Editing a minibinder against bacterial hypoxanthine phosphoribosyltransferase

The target is a bacterial hypoxanthine phosphoribosyltransferase, an enzyme of purine salvage. Its binding site consists of one face of a helix, a strand and nearby loops.

Target sequence: MAPTSPATEPLITATQIAARVDELASEINQEYEGVDELVLIGVLKGSFIFLADLARRITVPHRIEFIAVSSYGATERTDHPGDVRLIMDIRHPVNGAHVLLVEDIVDTGYTITYLQRLISARGPASLRTCALVRKLERAEIEAPVDYLGFDIPDVWVVGYGLDWAERFRTLPDICVVDPNKSATESDDEVGIS

Starting 90-residue binder: HGPSAPEAFLANAEIAAKLAARFGSRIMVDIKRDDDGDLIVEVRPAGADDDDPYIELDYEEVEEYLEDDEAFEELVEEIEELIEEYRRRR

Predicted starting complex, target first:
């Protein structure tokens, strides 16, 4: 039975994602060949699936760290992109280490810029950024992304870790969602009236 | 004339990074908007909650601390005192 949910339509299929993750991993493995240790820092929660799939393809010695940030306060986060609160920091030092930030989405650039500055100040040997998707139309700060999955249009996306109100994270595809439309319930109800 | 939102954010991110490098996990540093909508930096001892004392930096203060090493070391001393006061209350 089809779920009662907002209308969703695939934008990037699971097959396309897997192929792209293979390509990104290959680039990363070449870039870091010979390093003693690569520290992968996943930005929670949205990156968790992307990080898991990417990390399982990394052939250089590596370890995993997580960092979590959120919008501060009760205001709508889309109206205040500059509000950043560090919820959970990494557990171990990165001084002298090679670091790769792994993020799900970069749109305005505020969050990833904050994280890049935060980690850079800790004296890593190198810092690069990998992002699953980027919305160039929403950029307010230009932040470097060294390994990019996909450029996407300014649409709301869910799946493969990306959520709408904590829902749809585990969809295998990256899908476009219309948060103002229910696909099944409202059309039938209006038709009866 | 105040800074643009990106300019204020970049300065705030830079001071937050310097403080994080100096204090590590002993402090929490947030970038948020005040009641007037201006971006500020808020510094708290690790584990502190909303009722505990904190230090708030506006944009002019952030710029001063980024430009003047002596002023920055005075801020570090102020934060050390904040941490010590927090520990005494517990």
């Amino acid at each position: 039975m089809a779920p009662t949910s907002p209308a969703t339509e695939p934008l990037i299929t699971a097959t396309q994602i897997a192929a792209r993750v293979d390509e990104l991993a290959s680039e990363i493995n070449q870039e870091y060949e010979g390093v003693d240790e690569l520290v992968l820092i996943g930005v929670l929660k949205g990156s968790f699936i992307f990080l898991a799939d990417l990390a399982r393809r990394i052939t250089v010695p590596h370890r995993i760290e997580f960092i979590a940030v959120s919008s501060y306060g009760a205001t709508e986060r889309t109206d205040h992109p500059g509000d950043v609160r560090l919820i959970m920091d990494i557990r171990h030092p990165v001084n002298g280490a090679h670091v790769l930030l792994v993020e799900d989405i970069v749109d305005t650039g505020y969050t990833i810029t904050y994280l890049q500055r935060l980690i850079s100040a800790r004296g890593p040997a190198s810092l690069r950024t990998c992002a699953l998707v980027r919305k160039l139309e929403r950029a307010e700060i230009e932040a470097p992304v060294d390994y990019l999955g996909f450029d996407i249009p300014d649409v709301w996306v869910v799946g493969y870790g990306l959520d709408w109100a904590e829902r749809f994270r585990t969809l295998p595809d990256i899908c476009v969602v219309d948060p103002n439309k229910s696909a099944t319930e409202s059309d039938d109800e209006v038709g009866i009236s | 004339h105040g800074p643009s939102a990106p300019e204020a954010f970049l300065a705030n991110a830079e001071i937050a990074a310097k403080l994080a490098a100096r204090f590590g996990s002993r402090i929490m540093v947030d970038i948020k908007r005040d009641d007037d909508g201006d971006l500020i930096v808020e510094v708290r001892p690790a584990g502190a909650d909303d009722d505990d004392p904190y230090i708030e930096l506006d944009y002019e203060e952030v710029e001063e601390y980024l430009e003047d090493d002596e002023a920055f070391e005075e801020l570090v001393e102020e934060i050390e005192e904040l941490i010590e006061e927090y520990r005494r209350r517990r």

The binder's first helix lies against target Y110, T113, Y114, R117, A121 and I141, while its first strand runs beside target D83, V84 and R85. All structures and outcomes here are computed predictions, not laboratory measurements. Each trial edits the baseline, meaning the best binder so far.

1. If F9R/K32H goes ahead, the baseline is expected to remain by far the better binder. Binder F9, on the first helix, sits among target V84, Y110, T113, Y114 and I141, whereas binder K32, on the first strand, only grazes target D83. The variant cannot be placed reliably on the target. Burying arginine's charge in a largely nonpolar pocket is a plausible cause, though this trial does not separate the edits.

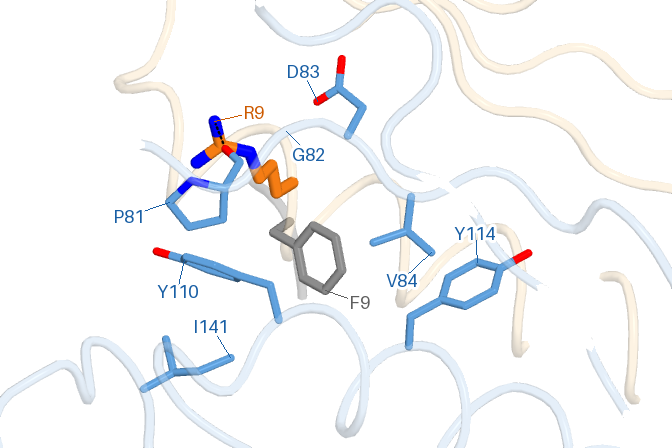
F9R, with the old side chain gray, the new one orange, and target residues including V84, Y110 and Y114 blue. Dashes in these pictures mark polar contacts in a single prediction; the text counts only contacts that most of the models share.

2. F9M/K32Y is predicted to make the binder far inferior to the baseline. Methionine keeps position 9 nonpolar but gives up the flat ring that lies against target Y110 and Y114, while tyrosine adds a ring to the strand. No dependable bound structure emerges to show which change matters.

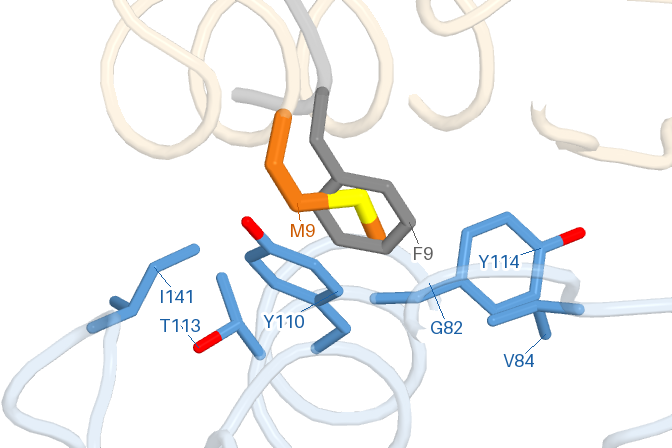
F9M among target V84, Y110, T113 and Y114.

3. The binder is altered by F9W/I31T, and its modelled grip loosens greatly. Binder I31 makes a backbone-to-backbone hydrogen bond with target V84 and leans on target Y114, which binder F9 also touches. A larger ring and a smaller, more polar strand residue could each disturb this cluster, but the variant's placement is too uncertain to tell.

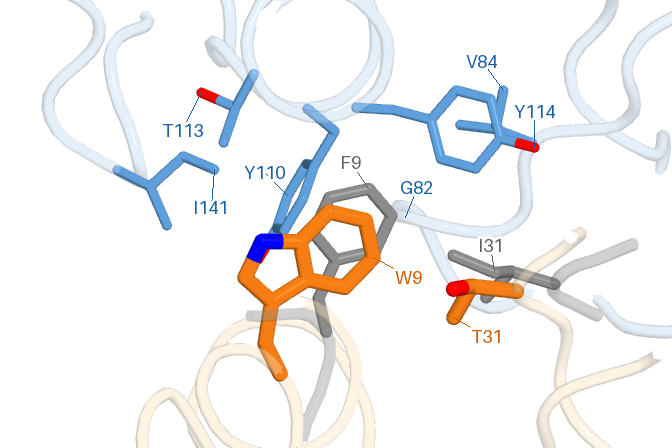
F9W/I31T with target V84, Y110 and Y114.

4. Think of K32H as a neutral edit for predicted binding. Histidine brushes target D83 just as lysine does, and the baseline stays. Since this edit is harmless alone, F9R probably accounts for the loss in trial 1.

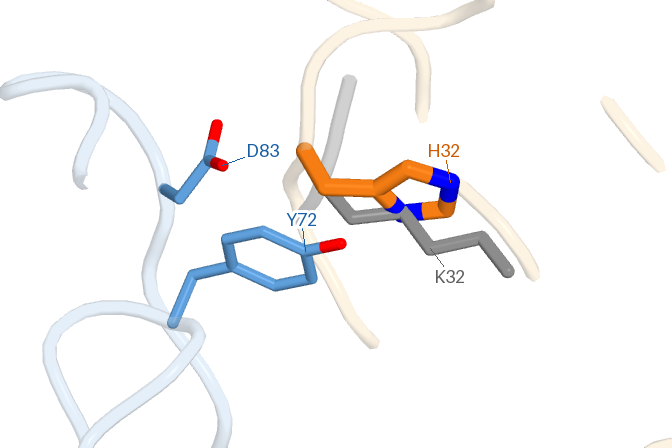
K32H near target Y72 and D83.

5. For P6W/L10E, the predicted outcome is a loss of affinity. Binder P6 and L10, both on the first helix, rest against I141 in a target loop. The variant has no trustworthy binding arrangement. Tryptophan may be too bulky here, or charged glutamate may be a poor partner for isoleucine.

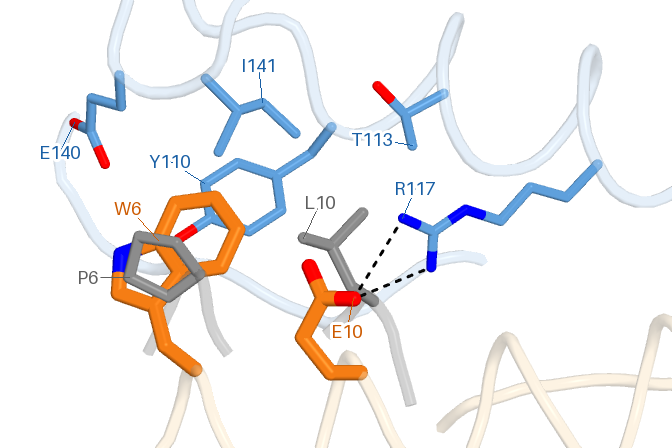
P6W/L10E with target R117, E140 and I141.

6. As a variant of the baseline, A16F is computed to be a weaker binder. Binder A16, farther along the helix, just reaches target Y114. Phenylalanine may need more room than that gap offers, although its contacts cannot be assigned with confidence.

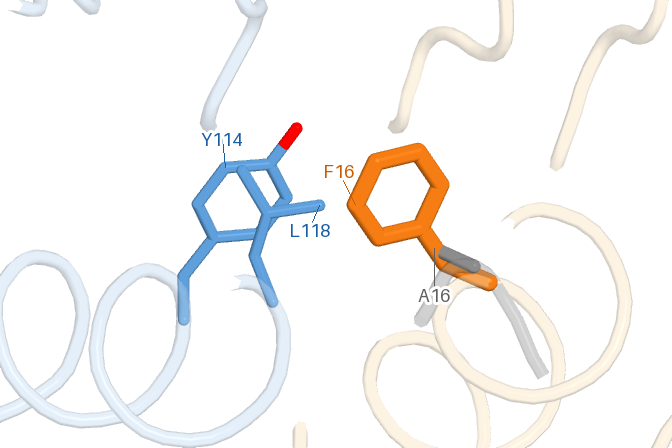
A16F beside target Y114 and L118.

7. If A5L goes ahead, the baseline is expected to be outperformed as a binder. Near the start of the binder's helix, alanine scarcely reaches target Y110, while leucine settles against both that ring and target P81. The longer nonpolar side chain probably buries surface that alanine leaves exposed. A5L is carried forward.

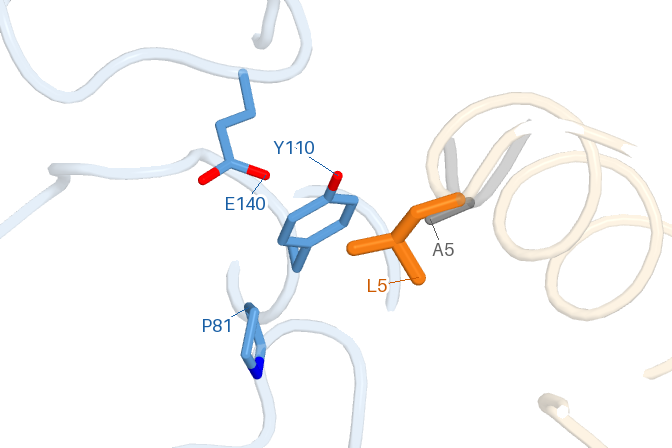
A5L with target P81, Y110 and E140.

8. F9W alone is predicted to make the binder inferior to the new baseline. Binder F9 now nestles among target G82, Y110, T113 and Y114, and with tryptophan the complex is no longer well defined. An aromatic ring is apparently not enough, and the pocket may be too tight for a double one.

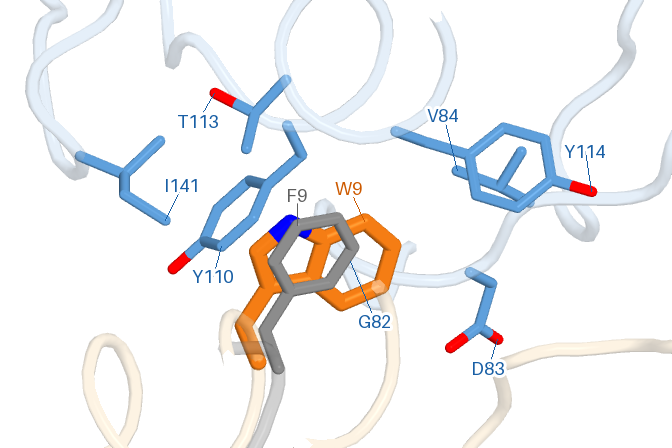
F9W among target G82, Y110, T113 and Y114.

9. The binder is altered by E14D/R33H, and its modelled grip tightens. On the binder's helix, the shorter D14 keeps the salt bridge to target R117. On its strand, H33 still lies against target H80, but trades arginine's salt bridge with target D83 for backbone and side-chain hydrogen bonds to that residue. Hydrogen bonds from binder R33 to the target P81 backbone and from binder K32 to target Y72 disappear. These exchanges do not clearly explain the gain, though shorter side chains may cost less to hold still. Both edits are carried forward.

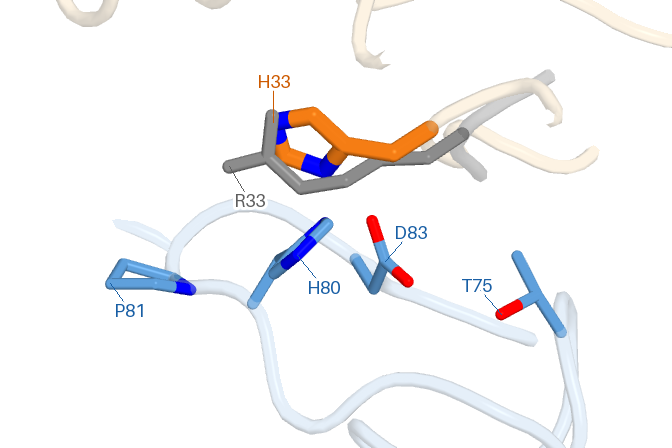
R33H with target H80, P81 and D83.

10. Think of K32H, tried on this newer baseline, as roughly neutral for predicted binding. Lysine only skims target D83, whereas histidine now rests on target A74 and D83. Added contact need not bring a benefit, and the baseline keeps K32.

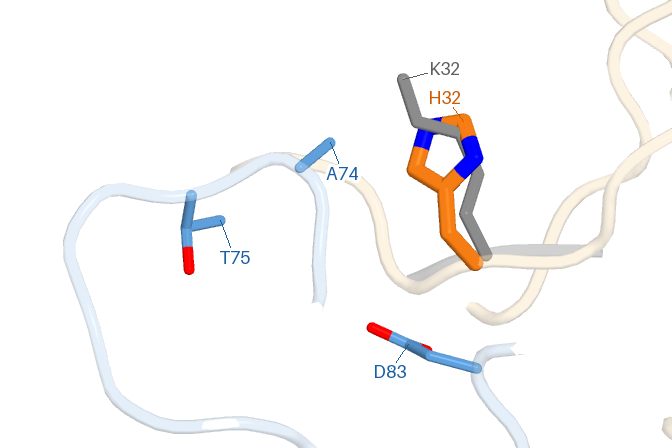
K32H near target A74, T75 and D83.

11. For A20I/F23L, the predicted outcome is a large gain of affinity. Both positions lie late in the binder's first helix. A20 hardly meets target L118, but I20 fits against target L86 and L118. Binder A13 and A16 also gain contact with target Y114, and binder D14 with target R117. Isoleucine plausibly fills a nonpolar gap and helps seat the helix. Position 23 has no consistent target contact before or after, yet could contribute through the binder's own fold. Both edits join the baseline.

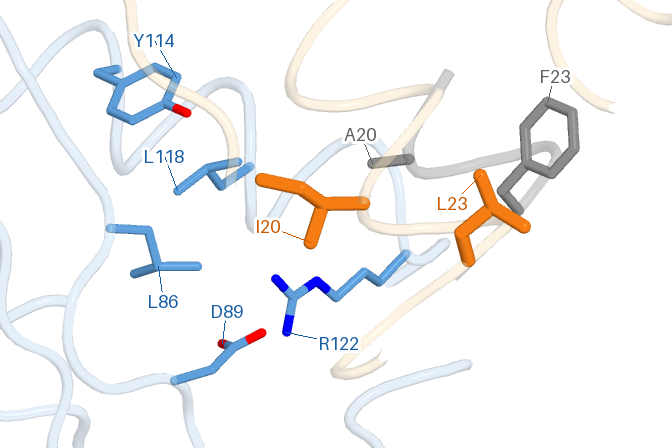
A20I/F23L with target L86, Y114, L118 and R122.

12. As a variant of the baseline, L5V/F9Y is computed to be a much weaker binder. The shorter V5 keeps target Y110 but loses target P81. Binder Y9 gains a hydrogen bond to the target Y110 backbone while letting go of target V84 and T113, and binder I20 parts from target L86. New contacts from binder M28 to target L86 and binder V29 to target Y114 apparently cannot make up for a less snug helix.

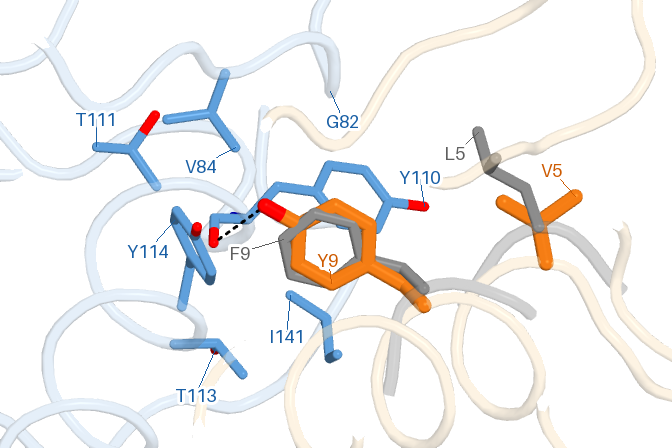
L5V/F9Y with target V84, Y110, T113 and Y114.

13. If F9M/A17V goes ahead, the baseline is expected to remain the better binder. On the binder's helix, V17 touches target R117 and L118 as alanine does, but M9 lacks phenylalanine's contacts with target V84 and T113. Binder A13 also loses target R117, and binder I20 loses target L86. Methionine may fill its pocket poorly, or valine may nudge the helix outward.

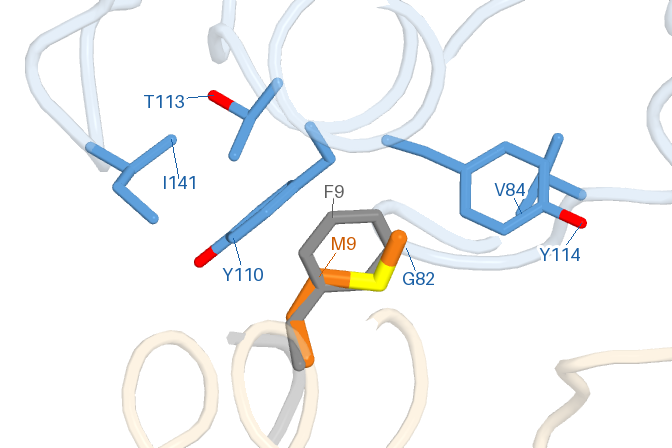
F9M among target G82, V84, Y110 and Y114.

14. I31A/K32Y is predicted to make the binder far inferior to the baseline. Binder A31 merely grazes target G82 and D83, losing isoleucine's backbone hydrogen bond to target V84 and its packing against target V84 and Y114. Binder K32 hydrogen-bonds to target Y72 in this baseline, whereas Y32 lies on target D83 instead. The strand seems to lose its anchorage, though neither edit is tested alone.

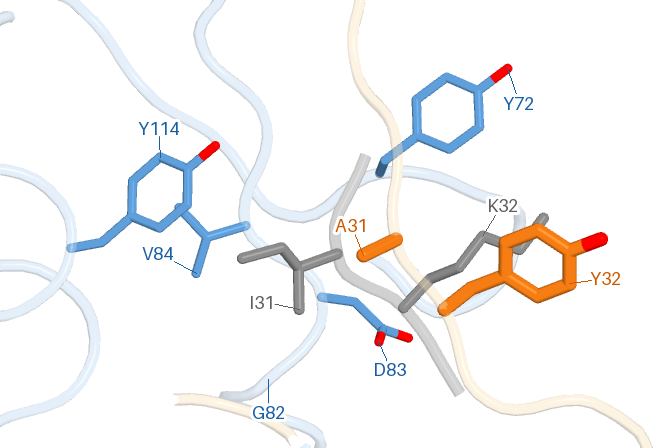
I31A/K32Y with target Y72, D83, V84 and Y114.

15. The binder is altered by K32A/L39F, and its modelled grip loosens greatly. Binder A32 cannot keep lysine's hydrogen bond to target Y72. On the binder's second strand, F39 presses on target G82, which leucine only brushes. A salt bridge appears between binder D50 and target R85, but binder I20 and I31 lose their packing against target L86 and V84, respectively. The lost bond or the added bulk may shift the binder off these nonpolar patches.

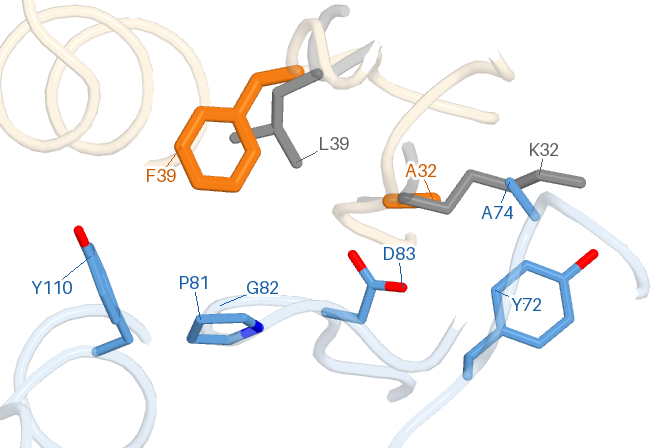
K32A/L39F with target Y72, G82 and D83.

The best design overall carries A5L/E14D/A20I/F23L/R33H. It is predicted to bind far better than the start, with a confidently modelled interface.

Final sequence: HGPSLPEAFLANADIAAKLIARLGSRIMVDIKHDDDGDLIVEVRPAGADDDDPYIELDYEEVEEYLEDDEAFEELVEEIEELIEEYRRRR

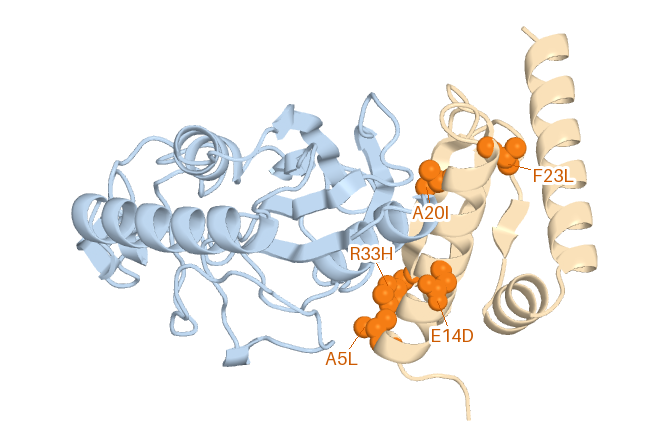
The final complex, with the target pale blue, the binder pale orange and side chains that differ from the start as orange spheres.

Against this target, the predictions favor a binder helix with a closely fitted nonpolar face: leucine at 5 for target P81 and Y110, phenylalanine at 9 among target V84, Y110, T113 and Y114, and isoleucine at 20, tested only with L23, for target L86 and L118. Binder P6 and L10 cover target I141, and small alanines at 13, 16, 17 and 21 line the approach to the target helix. An acidic side chain at 14 pairs with target R117, and aspartate there is favored together with histidine at 33, which meets target H80 and D83. On the same binder strand, D30 pairs with target R85, and I31 supplies a backbone hydrogen bond and nonpolar bulk at target V84. Position 32 accepts lysine or histidine.

The predictions disfavor every variant that replaces binder F9, as well as a large ring at 16. They also disfavor, though only within paired edits, a smaller residue at 5 or 31, more bulk at 6, 17 or 39, and a negative charge at 10.